Engineer: The target is a CBS domain protein from Burkholderia: MQRISQIMSRNVVRVAQHDSIHHAAQLMAAHDVVALPVCDGAEIVGIVTDRDIVTRVVAAGADGRTIVGDVASGPIVWCMEDDEIEVVRRQMAQLQVRRIPVISHERKLVGMVSIGDLATRCDVSERSAIGEVLDHLSQPS

The starting minibinder is: SARERFEELGRRFMESRDPREKNEILREMLEVVREAGSRPGAFFLIIFARLRFRDDEEFRRRLREAALAVLRGEAPDEAVYRVIEEELNR

Predicted structure:
Amino acid sequence: MQRISQIMSRNVVRVAQHDSIHHAAQLMAAHDVVALPVCDGAEIVGIVTDRDIVTRVVAAGADGRTIVGDVASGPIVWCMEDDEIEVVRRQMAQLQVRRIPVISHERKLVGMVSIGDLATRCDVSERSAIGEVLDHLSQPS
Amino acid sequence: SARERFEELGRRFMESRDPREKNEILREMLEVVREAGSRPGAFFLIIFARLRFRDDEEFRRRLREAALAVLRGEAPDEAVYRVIEEELNR
């Protein structure tokens, strides 16, 4: 019944493939996140994590000029904005991921969904319409 | 080289389970950044510090503010290093 687009977080902080991992690390700190979607224009092409960056340093001696495209790892896991929430919940459980990017049919990054979003937003009609819920959905600003 | 030094420090950090040892490793990393003119491996210091102080909300707030200032061109990279140094000295 509910679609992912109804519960997803919009305005997702992202990086381009050719951004330096120095820039990515600064964005992670500035937005207090551990992972960033990697995009080519509006199209998502991967995900980079702080663990990916640390692993590349330890194993291969990367420096601050190394680009995000060279350190992003793993297959891209995503869901569609019009997917049913139950389908996405099962996908996240099977893949053991706690956050998943949401894309449009044109492969544009349109949002992110976390396990927390699923837990707090699934019963929007049952949640208070008064602004109490909005506080725990807030991003740091 | 500074690069080789950071690789060794990174391995020690990841192998350690002792917060005090991790703090000492971060101090060594900070020393390398400042001696090398802050370019080689400077971004690694940010990531390792965030890993070490993951549960410290005040540290993350201070680091976020410094990182935003740097991204806006309002402060040099040293502003981030100073936040990390201050935390290590508490």
């Amino acid at each position: 019944m509910q679609r992912i687009s109804q519960i997803m977080s919009r305005n997702v902080v992202r990086v381009a493939q050719h951004d330096s991992i120095h820039h990515a690390a600064q964005l992670m700190a500035a937005h207090d996140v551990v992972a960033l979607p990697v995009c080519d224009g509006a199209e998502i092409v991967g995900i980079v994590t702080d663990r990916d960056i640390v692993t590349r340093v330890v194993a291969a001696g990367a420096d601050g000029r190394t680009i995000v495209g060279d350190v992003a790892s793993g297959p891209i896991v995503w869901c569609m904005e019009d997917d049913e929430i139950e389908v996405v919940r099962r996908q996240m459980a099977q893949l053991q991921v706690r956050r998943i990017p949401v894309i449009s049919h044109e492969r544009k990054l349109v949002g992110m969904v976390s396990i927390g979003d699923l837990a707090t937003r699934c019963d929007v009609s049952e949640r208070s319409a008064i602004g109490e819920v909005l506080d725990h959905l807030s991003q740091p600003s | 080289s500074a690069r080789e030094r950071f690789e060794e420090l990174g391995r020690r950090f990841m192998e350690s389970r002792d917060p005090r040892e991790k703090n000492e490793i971060l101090r060594e990393m900070l020393e390398v950044v400042r001696e090398a003119g802050s370019r080689p491996g400077a971004f690694f210091l940010i990531i390792f510090a965030r890993l070490r102080f993951r549960d410290d909300e005040e540290f993350r707030r201070r680091l976020r503010e410094a990182a935003l200032a740097v991204l806006r061109g309002e402060a040099p990279d040293e502003a981030v290093y100073r936040v990390i140094e201050e935390e290590l000295n508490r």

Analyst: All structures and binding effects here are computed, and none has been checked by experiment.

Engineer: The first step is M14S+I47Y. Binder Met14 touches target Val54, while Ile47 sits against target Ala25, Asp50, Ile53 and Val54. What happens?

Analyst: The calculation strongly disfavors the pair, and no reliable pose emerges. Serine probably gives up nonpolar contact, and tyrosine may crowd the site that isoleucine fills. The starting design remains the reference.

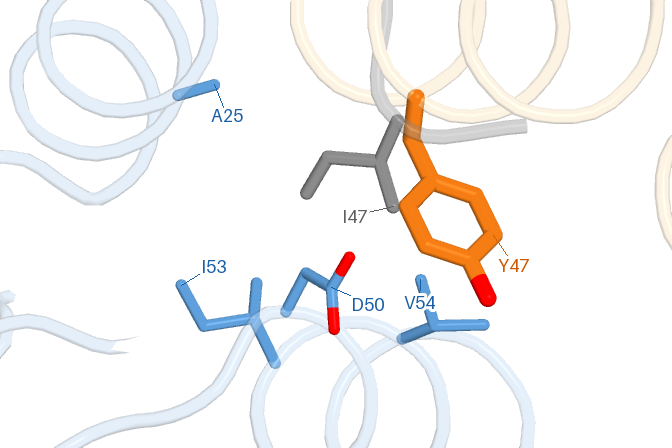
I47Y beside target Ala25, Asp50, Ile53 and Val54, with the old side chain gray, the new one orange and target residues blue. In every panel, a dashed line is a polar contact in that particular model; only those that persist from model to model count as bonds in the text.

Engineer: Next is R3E+F43R+L71R. Binder Arg3 touches target Gly61, Phe43 lies among target Ile21, His22, Ile53 and Val57, and Leu71 meets target Gln26 and Leu27.

Analyst: This is heavily disfavored, leaving the binder's placement uncertain. Burying a charge in Phe43's largely nonpolar site is a plausible cause, though the three mutations cannot be separated.

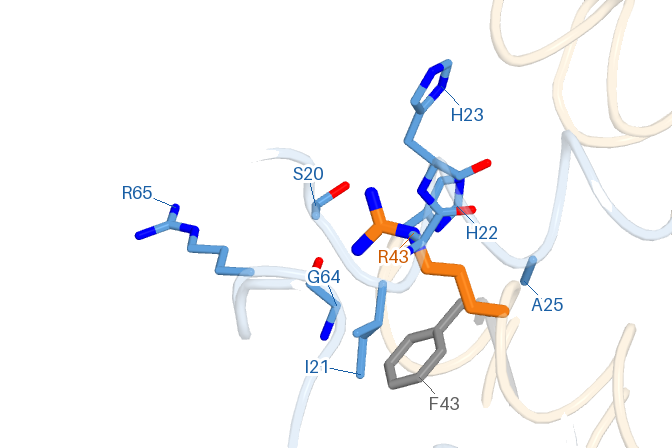
F43R, overlaid on the reference pose, near target Ile21, His22 and Gly64.

Engineer: What about A67E+L71I in binder helix 4? Ala67 rests on target Ala29 and Ala30, and Leu71 on target Gln26 and Leu27.

Analyst: It is strongly disfavored, with no dependable model of the complex. Glutamate may sit poorly against two alanines, and isoleucine's branching could change the fit nearby.

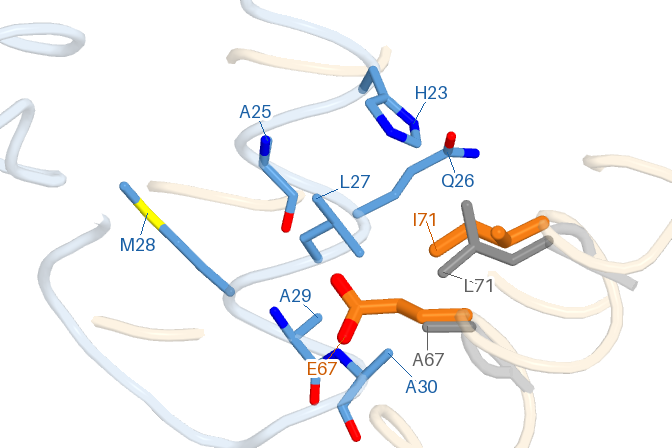
A67E+L71I, overlaid on the reference pose, near target Gln26, Leu27, Ala29 and Ala30.

Engineer: Then comes I46V+R64W+A67V. Binder Ile46 grazes target Ala25, Gln26 and Ala29, Arg64 forms a salt bridge with target Asp32, and Ala67 faces target Ala29 and Ala30.

Analyst: The calculation disfavors it by a wide margin and cannot place the binder reliably. Tryptophan cannot keep the salt bridge, and both valines may suit their helices less well.

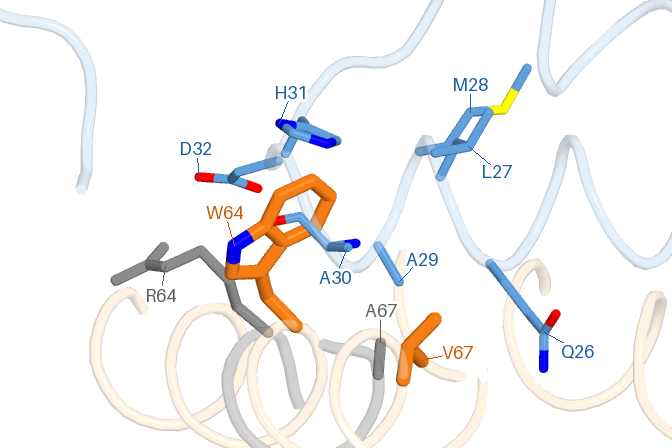
R64W+A67V, overlaid on the reference pose, near target Ala29, Ala30 and Asp32.

Engineer: How does F43I+F44N+D77L fare? In binder helix 3, Phe43 fills the patch around target Ile21, and Phe44 touches target Val57 and Ala62. Asp77, in helix 5, only brushes target Gln26.

Analyst: It is strongly disfavored, and the pose is unresolved. Removing two neighboring aromatic rings probably strips away too much nonpolar surface.

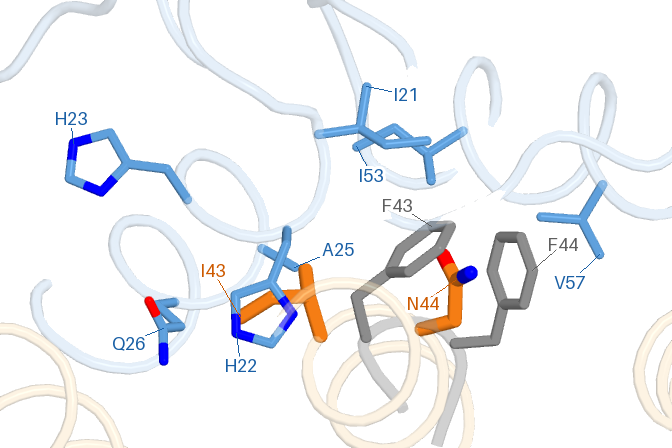
F43I+F44N, overlaid on the reference pose, near target Ile21, His22, Ile53 and Val57.

Engineer: The next step is M14L+A67M. Met14, in binder helix 1, contacts target Val54, and Ala67 contacts target Ala29 and Ala30.

Analyst: The calculation strongly favors this pair, which becomes the reference. Leu14 keeps target Val54 and adds Val58, while Met67 keeps both target alanines and reaches Gln26. Broader packing without added charge is the likely benefit, but neither mutation can take sole credit.

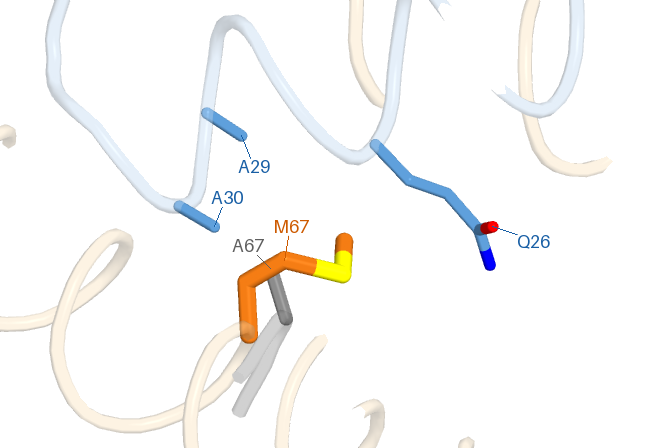
A67M beside target Gln26, Ala29 and Ala30.

Engineer: And R39D+R50G+L68I? Binder Arg39 makes a backbone hydrogen bond to target His22, and Leu68 touches target Ala30. Binder Arg50 pairs with target Asp32 and hydrogen-bonds to the backbone of target Met28 and Val33.

Analyst: That is heavily disfavored, with no trustworthy pose. Glycine cannot supply any of Arg50's side-chain bonds and tends to loosen helices, so it is a reasonable suspect.

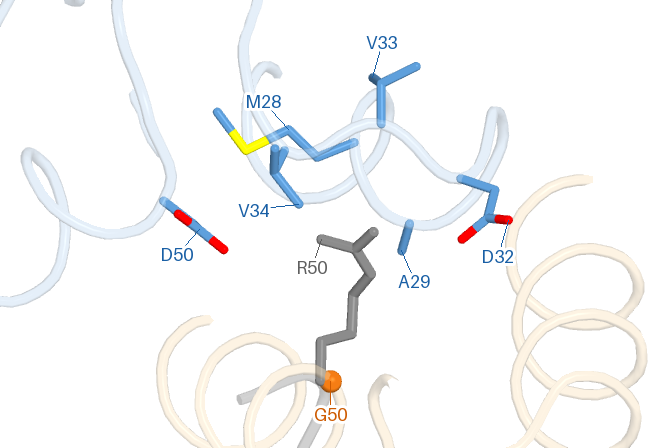
R50G beside target Met28, Asp32 and Val33.

Engineer: What of L14W+F43I? Binder Leu14 covers target Val54 and Val58, and Phe43 spans target Ile21, His22, Ile53, Val57, Asp63 and Gly64.

Analyst: The pair is strongly disfavored. The binder shifts, with Trp14 keeping only target Val54 and Ile43 only target His22, and binder Leu63 leaves target Ala29. Isoleucine seems to lack the ring's reach, while tryptophan's extra bulk brings no extra contact.

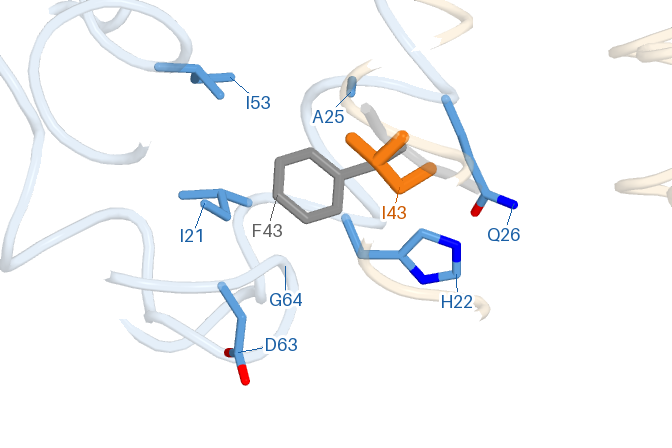
F43I beside target Ile21, His22, Ile53 and Gly64.

Engineer: Next is R64E+L68P. Both positions lie in binder helix 4, against target Ala30.

Analyst: The calculation strongly disfavors it and settles on no clear arrangement. Proline probably disrupts the helix, and glutamate may be repelled by nearby target Asp32.

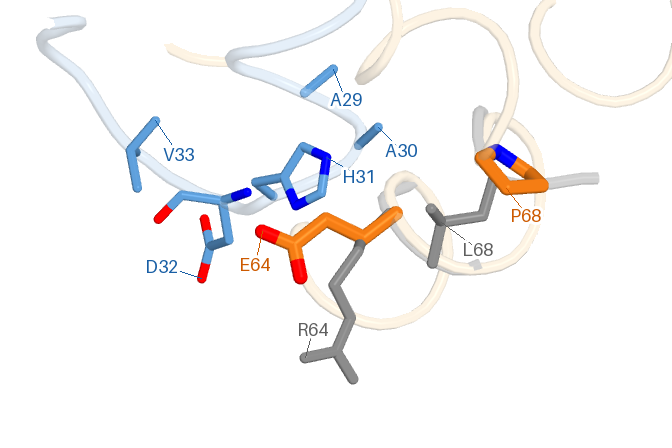
R64E+L68P, overlaid on the reference pose, near target Ala30 and Asp32.

Engineer: How about F43T+I46L? Binder Phe43 occupies the patch around target Ile21 and Ile53, while Ile46 skims target Ala25 and Ala29.

Analyst: It is disfavored. Thr43 hydrogen-bonds to target His22 and touches Gly64, and Leu46 settles against target Ala25, Gln26 and Ala29. Binder Pro40 gains target Asp63, but Leu14 loses target Val58. The additions apparently do not repay the lost nonpolar packing.

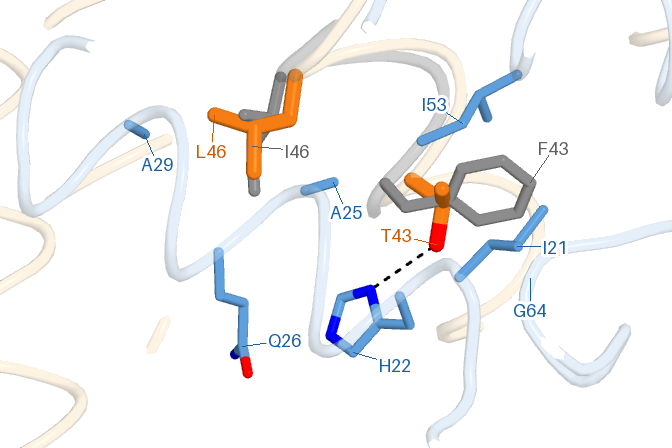
F43T+I46L beside target His22, Ala25, Gln26, Ala29 and Gly64.

Engineer: Then P40E+F44L, in binder helix 3. Pro40 scarcely reaches target Gly64, and Phe44 rests on target Val57.

Analyst: This step is favored by the calculation and becomes the reference. Glu40 has no consistent partner, Leu44 still meets target Val57, and binder Leu63 loses target Ala29. These contacts do not explain the gain.

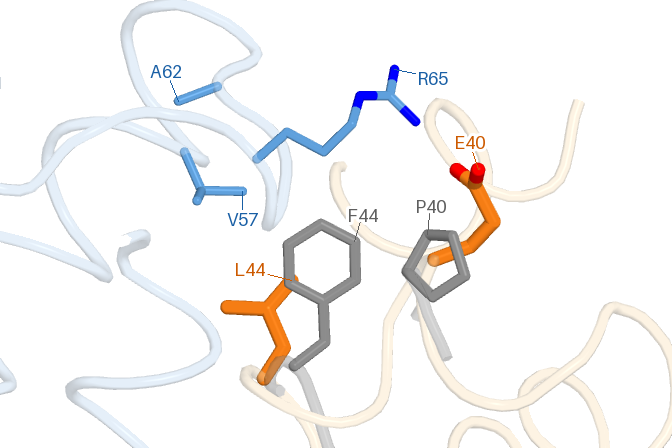
P40E+F44L beside target Val57, Ala62 and Arg65.

Engineer: What about E7A+L44F+M67A? Binder Glu7 touches target Gly61, Leu44 touches target Val57, and Met67 covers target Gln26, Ala29 and Ala30.

Analyst: The calculation favors it, so all three carry forward. Ala7 and Ala67 make only glancing contact, but the restored Phe44 now lies against target Ile21, Ala25, Ile53, Val58 and Gly64, while binder Phe43 leaves target Ile21, His22 and Ile53. In binder helix 1, Arg3 gains target Asp63, Phe6 gains target Val58, and Arg11 bonds to the backbone of target Ala59. Trimming Glu7 may allow this repacking, though that mutation is not isolated.

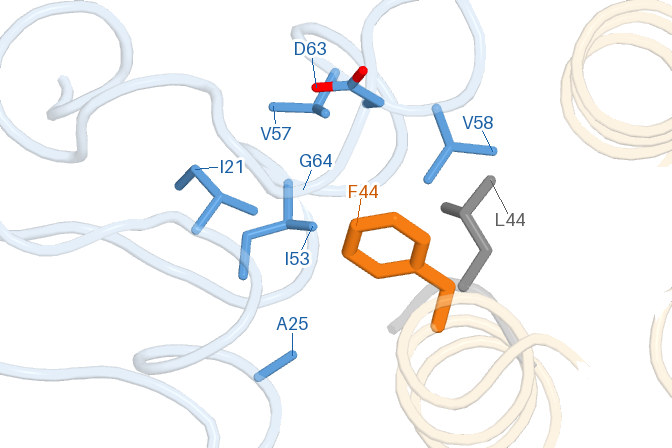
L44F beside target Ile21, Ala25, Ile53, Val58 and Gly64.

Engineer: Next is E40D+I46M+R50A. Binder Glu40 now touches target His22 and bonds to the backbone of Gly64. Binder Ile46 meets target Ala29, and Arg50 holds target Met28, Asp32 and Val33.

Analyst: It is strongly disfavored. Asp40 bonds to target His22 and Gly64 but sits near the like charge of Asp63. Met46 keeps target Ala29, Ala50 makes no lasting contact, and binder Ile47 loses target Val54. Both the repulsion and the missing arginine bonds could contribute.

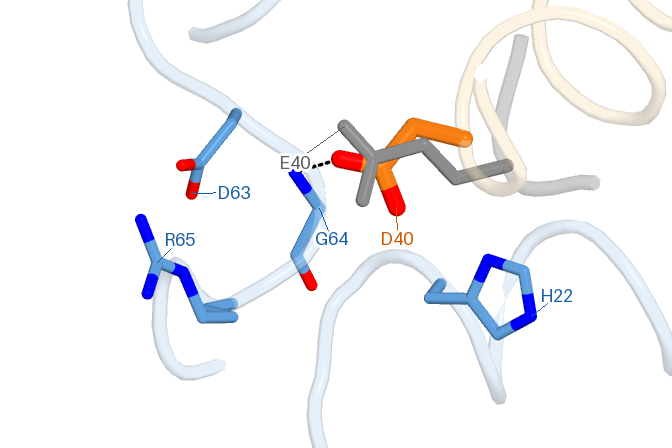
E40D beside target His22, Asp63 and Gly64.

Engineer: And A7N+R50L? Binder Ala7 lightly brushes target Val58, Ala59 and Gly61, while Arg50 bridges to target Asp32 and bonds to the neighboring backbone.

Analyst: The calculation disfavors this heavily and yields no convincing pose. Leucine cannot replace those polar bonds, and asparagine may crowd the space around position 7.

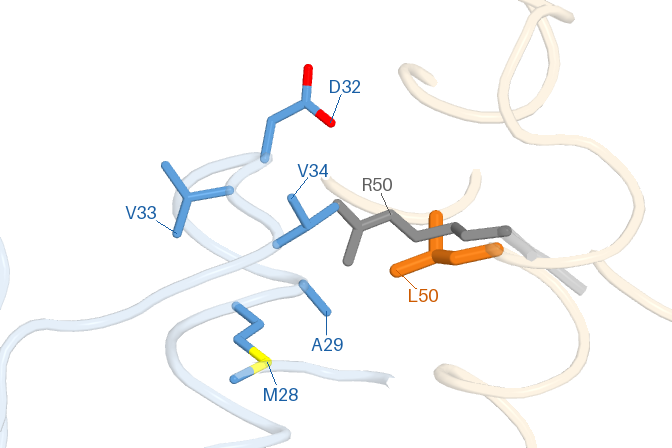
R50L beside target Met28, Asp32 and Val33.

Engineer: What does R11Y+R50L do? Both binder arginines hydrogen-bond to the target backbone, Arg11 at Ala59 and Arg50 at Met28 and Val33.

Analyst: It is strongly disfavored, and the binding geometry is uncertain. Every variant lacking Arg50 has fared badly, which suggests it matters, although other mutations always accompany its loss.

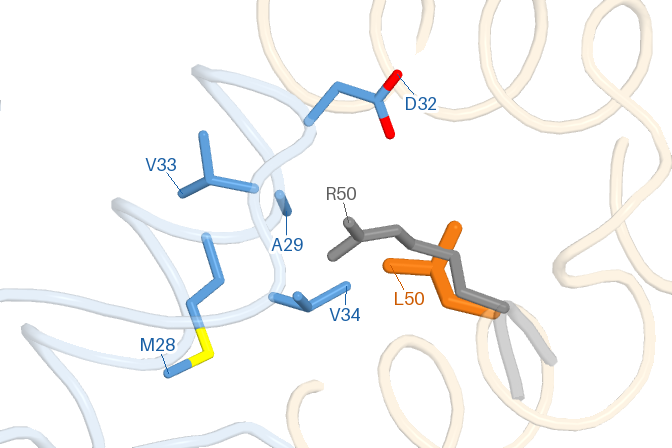
R50L, overlaid on the reference pose, near target Met28, Asp32 and Val33.

Engineer: How about F43R+I46M+R50A? Binder Phe43 now lies on target Ala25, Gln26 and Ala29, Ile46 shares that Ala29, and Arg50 pairs with target Asp32.

Analyst: The calculation disfavors it by a large margin, without a reliable placement. It probably puts charge on a mostly nonpolar surface while removing charge where the target offers a partner.

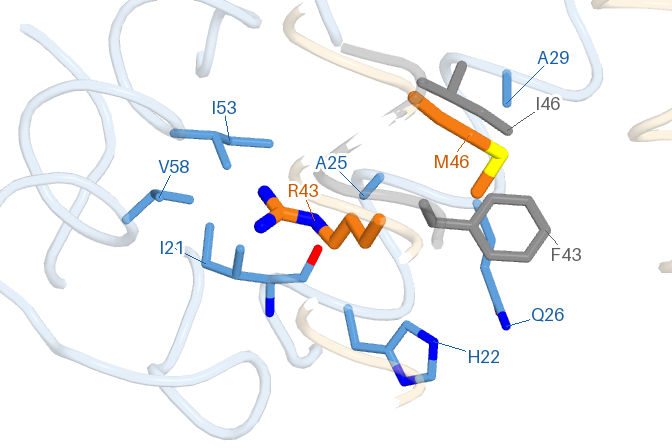
F43R+I46M, overlaid on the reference pose, near target Ala25, Gln26 and Ala29.

Engineer: Which design ranks highest overall?

Analyst: The reference after E7A+L44F+M67A, which differs from the start by E7A+M14L+P40E. It is strongly favored over the start, and its predicted interface is confident. Its sequence is: SARERFAELGRRFLESRDPREKNEILREMLEVVREAGSREGAFFLIIFARLRFRDDEEFRRRLREAALAVLRGEAPDEAVYRVIEEELNR

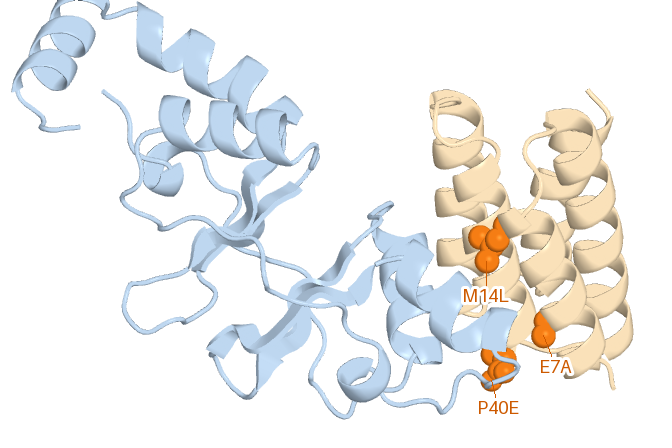
The whole final complex, with the target pale blue, the binder pale orange and side chains that differ from the start as orange spheres.

Engineer: What does this target want from a binder?

Analyst: The predictions favor a nonpolar center on binder helix 3. Phe43, Phe44, Ile47, Phe48 and Leu51 together cover target Ile21, Ala25, Ala29, Ile53, Val54 and Val58. Binder Leu14 extends that surface, and a small residue at position 7 appears to suit the approach of helix 1. Favored designs carry either leucine or phenylalanine at 44, and alanine or methionine at 67.

At the edges, they favor arginines with partners: binder Arg50 for target Asp32 and the nearby backbone, Arg60 for the same aspartate, Arg3 for target Asp63 and Arg11 for the backbone of target Ala59.

They disfavor variants that replace binder Arg50, shrink or charge position 43, or put proline into helix 4. Since the mutations come in combinations, each of these single-position preferences remains an inference.